# Reading the interface of a minibinder for NEURL4

The target is a portion of human Neuralized-like protein 4 (NEURL4). Its site combines strands carrying hydrophobic side chains with loops offering prolines, charged residues and accessible backbone.

Target sequence: TLEFLENHGKNILLSNGNRTATRVASYNQGIVVINQPLVPQLLVQVRIDFLNRQWTSSLVLGVITCAPERLNFPASACALKRAAWLLRGRGVFHNGLKICEKFGPNLDTCPEGTILGLRLDSSGGLHLHVNGVDQGVAVPDVPQPCHALVDLYGQCEQVTIVNP

The starting design, a helical minibinder of 98 residues: DELEEKIREIILRAMELVRKGELEEALELIVEAIRLAVENKDKELLVQAIWLIAYIARKLGDPELLEKVLELAEEAYELTEDPDIKYYIARLEKALEE

This is the structural model for those sequences.
Amino acid sequence: TLEFLENHGKNILLSNGNRTATRVASYNQGIVVINQPLVPQLLVQVRIDFLNRQWTSSLVLGVITCAPERLNFPASACALKRAAWLLRGRGVFHNGLKICEKFGPNLDTCPEGTILGLRLDSSGGLHLHVNGVDQGVAVPDVPQPCHALVDLYGQCEQVTIVNP
Amino acid sequence: DELEEKIREIILRAMELVRKGELEEALELIVEAIRLAVENKDKELLVQAIWLIAYIARKLGDPELLEKVLELAEEAYELTEDPDIKYYIARLEKALEE
């Protein structure tokens, strides 16, 4: 069963059998990680439940390629300088460095109710899904094992793991 | 840092070419990026460039290129100690067995 790991950002409260993450303070310290590594055939999906539009930036979505259970998370996912492949705004980032200017929709403008999904293809490519629609390969080859990560940053105050 | 920004720009352009299927042109750029990252001692950009050149080499499938890139990746691992590079090395080794 997919759940968020108990090791998470300081401002996160887990609920709903650890399938819902809420950022209960500030704008950061909101990193959560899915408990199972991505494998071909596994689609990890989260629904954006609550947004606070006073912030300009919103959630970050991606993967980490290091063991997540004892990782010390920075205040935001964008500060990860190793083992991180992230989608932020319209950009794709590897270890904090941009590798694509424009991929898929702008995450900063996704409304409440949007379902965002991540999966690996058979070649190791990381795909983004938006409301069930495959947006294509964000990263052509991601080291494995890797875990899905969500940073409830800025606008994003709650996400829930949902089944495909 | 002006050289760091140049390296980042080169890698971004190489990735755009990869997305268009222009692998040989992307390879030329990423080789330049690696050379500059080593010269500038920029370990983070070196890791990123090694990821991309390893991917390009596997897609092109040329054994001579794969061997050269494997050597580069092994040297980059010694410089950076980034565990992701060991993953790239394993993928390159598997490609050479084919």

Nothing here comes from measurement; every structure and outcome is computed. Replacements always belong to the binder, and each variant is built on and compared with the best design so far, initially the starting design.

## The charged loops

Problem: True or false: would T80W with R91N favor binding?

Solution: False; the pair is predicted to disfavor binding strongly and is dropped. Binder T80 makes a backbone hydrogen bond to target R82, whereas W80 finds no lasting contact. Binder R91 forms a salt bridge with target D141, which the shorter, neutral asparagine hardly reaches. Either loss could matter.

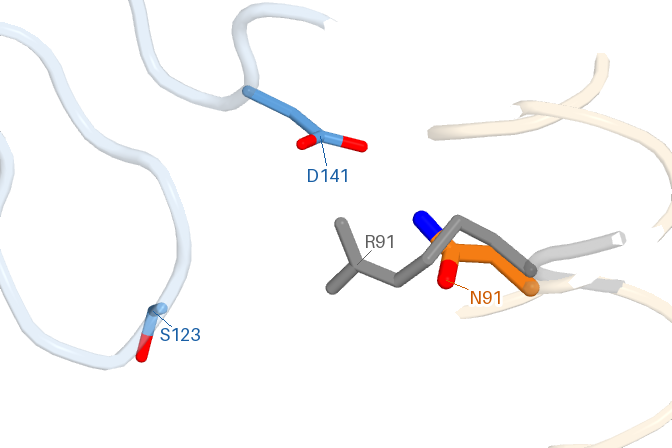
R91N beside target S123 and D141, with the old side chain gray, the new one orange and target residues blue. Throughout, dashed lines are the polar contacts of just the one model drawn; only those that persist from model to model count as bonds in the text.

## The strands and their borders

Problem: What is the verdict on L12Y with Y55F?

Solution: Detrimental to predicted binding, so the starting design stays. Binder L12 lies against target K98, I99, C100 and E101. Tyrosine gains a hydrogen bond to the target K98 backbone but leaves the last two residues. Binder F55 retains the contacts with target P140 and D141, so suspicion falls on position 12, without proof.

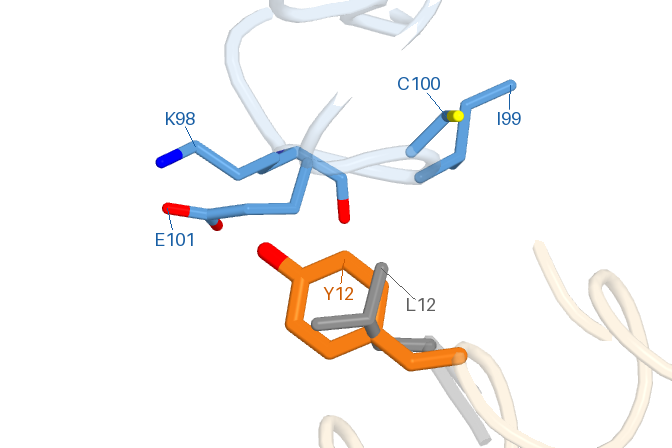
L12Y beside target K98, I99, C100 and E101.

Problem: Plainly, does M15L with Q48T help or harm binding?

Solution: It helps greatly in the prediction, and both replacements are carried forward. Binder Q48 hydrogen-bonds to the backbone of target H94 and L97; threonine bonds to target H94 and rests against L97. A compact side chain with both a hydroxyl and a methyl group may suit this partly polar, partly hydrophobic spot. Binder L15 keeps methionine's contact with target I99 but loses P140. This variant alone cannot divide the credit.

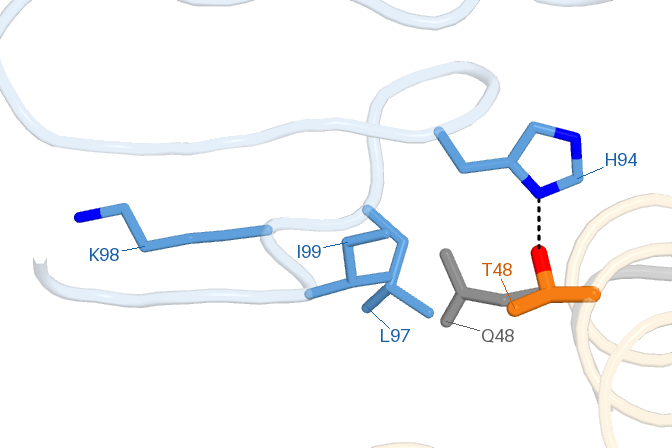
Q48T beside target H94, L97, K98 and I99.

Problem: Does V47K reduce how well the binder holds on?

Solution: Yes, the predicted hold is reduced, so valine stays. Binder V47 only grazes target H94 and N95, while lysine brings a positive charge near target R82. The binder also loses hydrogen bonds from T80 to target R82 and from W51 to the target D141 backbone. Repulsion, added length or both may be responsible.

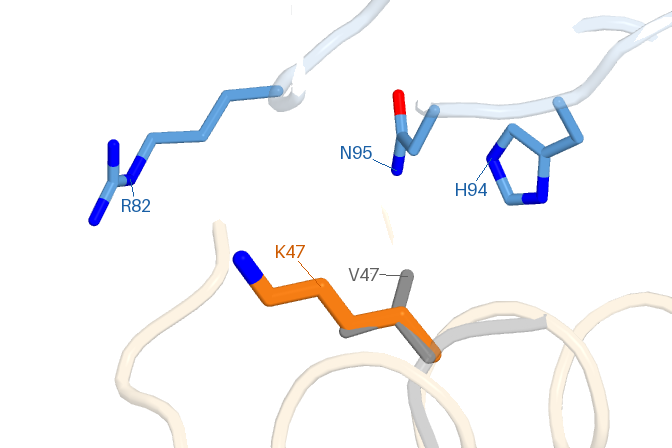
V47K beside target R82, H94 and N95.

Problem: Compared with the best design so far, does R19Y with V47N improve binding?

Solution: No, predicted binding declines, and neither is kept. Binder Y19 preserves arginine's hydrogen bond to the target I99 backbone but loses contact with C100. Binder N47 gains a hydrogen bond to target H94, yet the same binder T80 and W51 bonds disappear as with lysine. This suggests that charge is not the only concern at position 47.

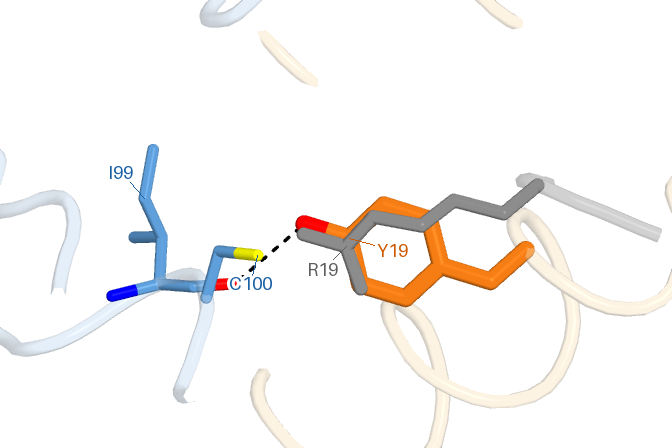
R19Y beside target I99 and C100.

## Where strand meets loop

Problem: Is it correct that L15M with V18I outperforms the best design so far?

Solution: Correct, by a slight predicted margin, and both are carried forward. Binder L15 touches only target I99, while the restored methionine also reaches P140, plausibly because its longer, flexible chain can span strand and loop. Binder position 18 has no persistent target contact with either side chain.

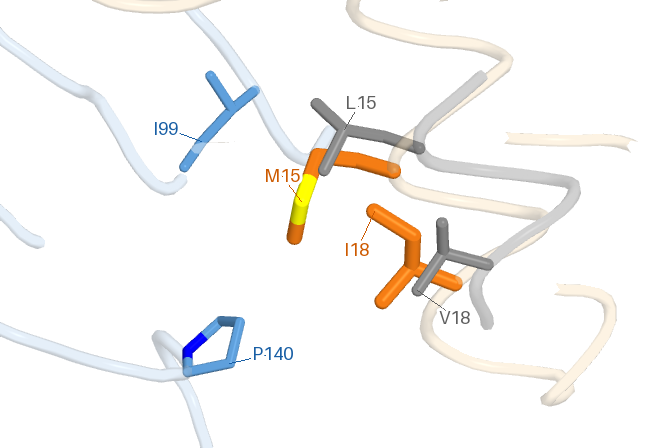
L15M and V18I, shown with target I99 and P140.

Problem: True or false: would R8K with M15Y favor binding?

Solution: False; predicted binding is essentially unaffected, and neither is adopted. Binder K8 rests on target L97 as arginine does. Binder Y15 keeps methionine's contacts, adding target C100 and a hydrogen bond to the target A138 backbone. However, binder R19 trades its bonds to the backbone of target V137 and A138 for one to target K102, so gains and losses may cancel.

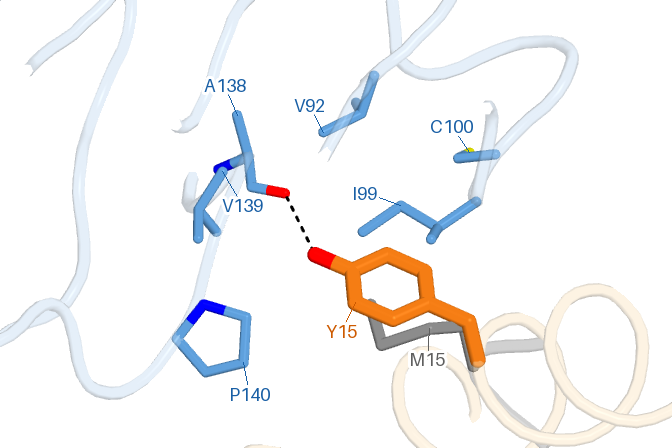
M15Y among target V92, I99, C100, A138, V139 and P140.

Problem: What is the verdict on L12E with T48Y?

Solution: Highly detrimental in the prediction, and both are discarded. Binder E12 gives up leucine's packing along target K98 to E101 and puts a negative charge near that glutamate, probably a costly exchange. Binder Y48 still touches target H94 and L97 and adds I99, but its hydrogen bond now goes to the target H94 backbone. Its bulk may share the blame.

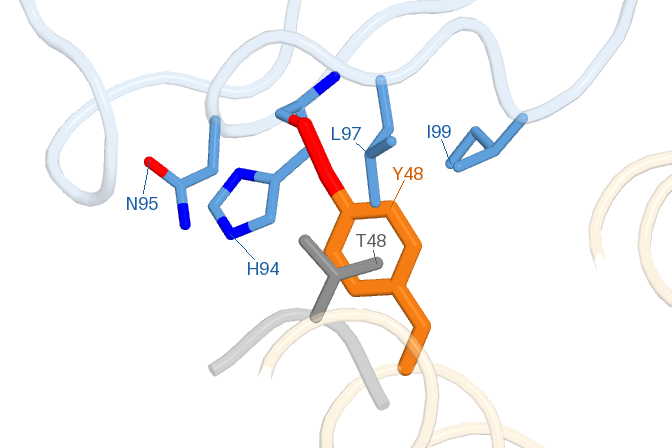
T48Y beside target H94, N95, L97 and I99.

## In and around the hydrophobic patch

Problem: Does I18V with K94R help or harm binding?

Solution: It helps predicted binding slightly, and this becomes the best design so far. Neither binder position holds a lasting target contact before or after, and binder W51 loses contact with target H94 and a bond to the target P140 backbone. The contacts do not explain the gain.

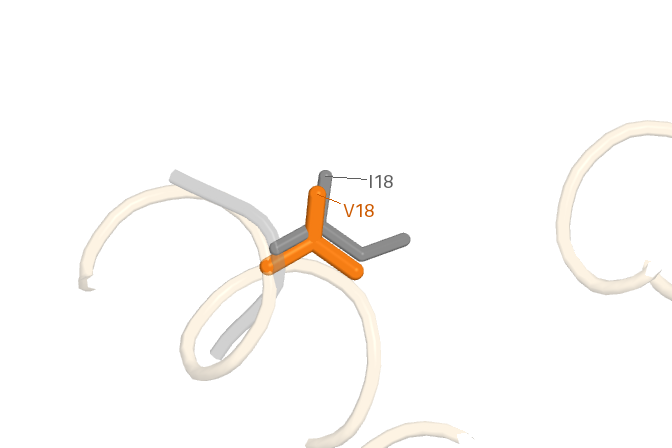
I18V, with no target residue near enough to draw.

Problem: Does L12F with R94K loosen the binder's hold?

Solution: No, the predicted hold is about the same, and the variant is set aside. Binder F12 covers target K98 to E101 just as leucine does, suggesting that either hydrophobic side chain can serve. Binder position 94 remains without a stable target partner.

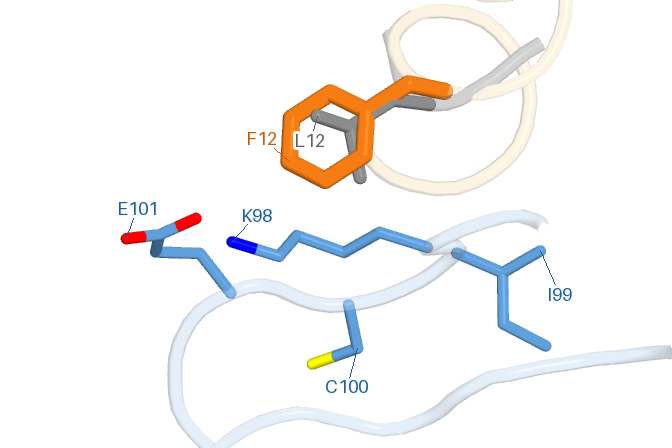
L12F beside target K98, I99, C100 and E101.

Problem: Against the best design so far, does M15F with R58Y improve binding?

Solution: No, predicted binding is on a par, so neither is kept. Binder F15 adds target C100 to methionine's contacts with I99 and P140, while binder R19 loses its bonds to the loop backbone. Binder Y58 forfeits arginine's salt bridge with target D141. Extra packing may offset these losses, or they may simply cost little.

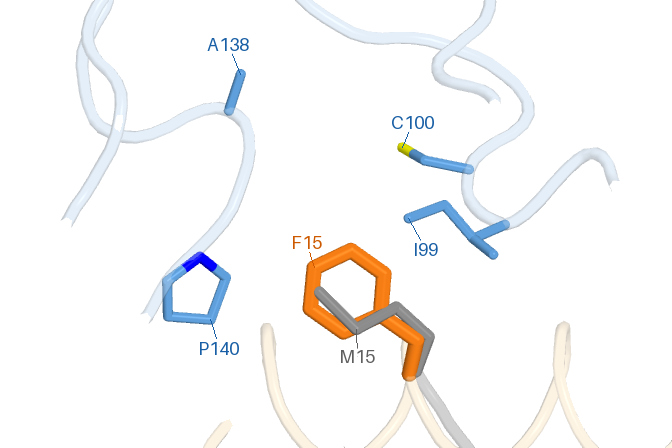
M15F beside target I99, C100, A138 and P140.

Problem: Is it correct that M15I with R94K outperforms the best design so far?

Solution: Incorrect; it is predicted to underperform slightly and is dropped. Binder I15 touches target I99 but loses P140, and binder L12 slips off target C100 and E101. Binder position 94 again has no lasting contact. Shorter reach at position 15 is a plausible cause, consistent with the slight gain when methionine replaces leucine.

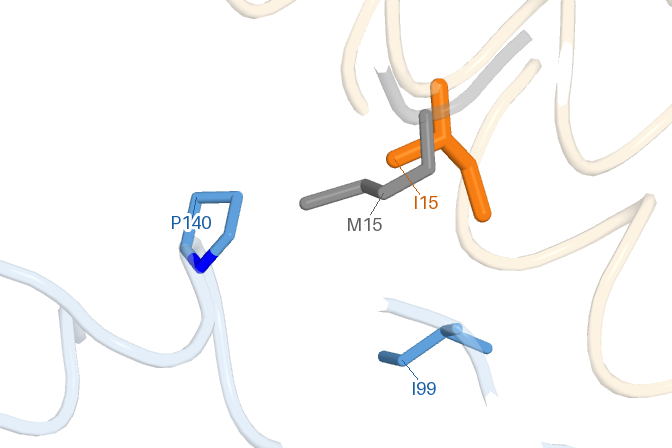
M15I beside target I99 and P140.

## The rim near target R82

Problem: True or false: would L3R, V47T and R94K together favor binding?

Solution: False; predicted binding hardly changes, and none is adopted. Binder positions 3 and 94 have no lasting target contact either way, and binder T47 brushes target H94 and N95 as valine does. Threonine, unlike lysine or asparagine, closely matches valine's shape, which may be why it is tolerated.

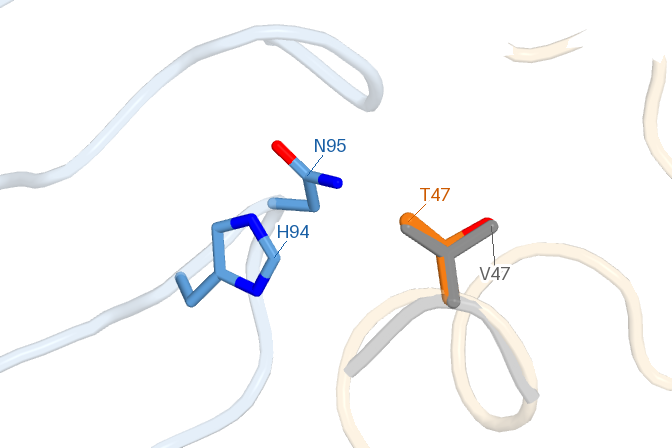
V47T beside target H94 and N95.

Problem: What is the verdict on T80Y with E81D?

Solution: Slightly detrimental to predicted binding, so neither is kept. Binder Y80 loses the backbone hydrogen bond to target R82, and binder D81 loses glutamate's faint contact with it. Binder D84 leaves target T65 and P143 for a salt bridge with that same arginine, a rearrangement that may compensate only in part.

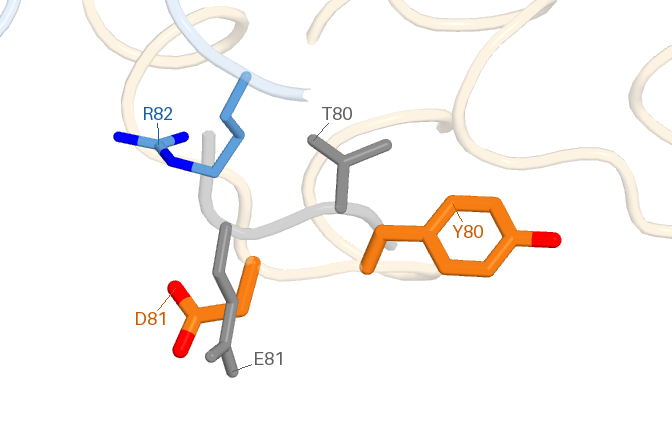
T80Y and E81D beside target R82.

## What the site asks of a binder

The best design overall differs from the start only by Q48T and K94R, yet is predicted to bind far better. Q48T is the likelier main contributor, since variants that restore binder K94 alongside other replacements lose little or nothing.

Final sequence: DELEEKIREIILRAMELVRKGELEEALELIVEAIRLAVENKDKELLVTAIWLIAYIARKLGDPELLEKVLELAEEAYELTEDPDIKYYIARLERALEE

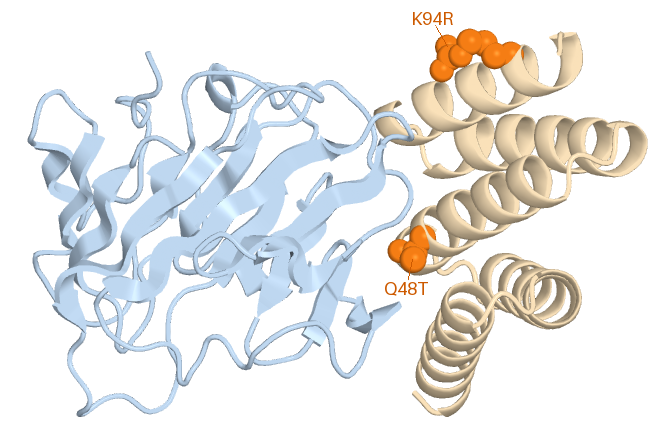
The whole final complex, with the target pale blue, the binder pale orange and side chains that differ from the start as orange spheres.

The predictions favor a hydrophobic center: leucine or phenylalanine at binder position 12, and methionine at 15 to span target I99 and P140, with aromatic rings tolerated there. Beside it they favor a compact threonine at binder position 48, bonding to target H94, and valine or threonine at binder position 47. Binder W51, never replaced, lies against target W85, I99, V139 and P140.

Around that center, the favored design keeps polar partners: binder R19 for the loop backbone, binder T80 and D82 for target R82, and binder R91 and the apparently more dispensable R58 for target D141. The predictions argue against positive charge near target R82, negative charge near target E101 and large aromatics at binder position 80, although only the first rests on a replacement made alone.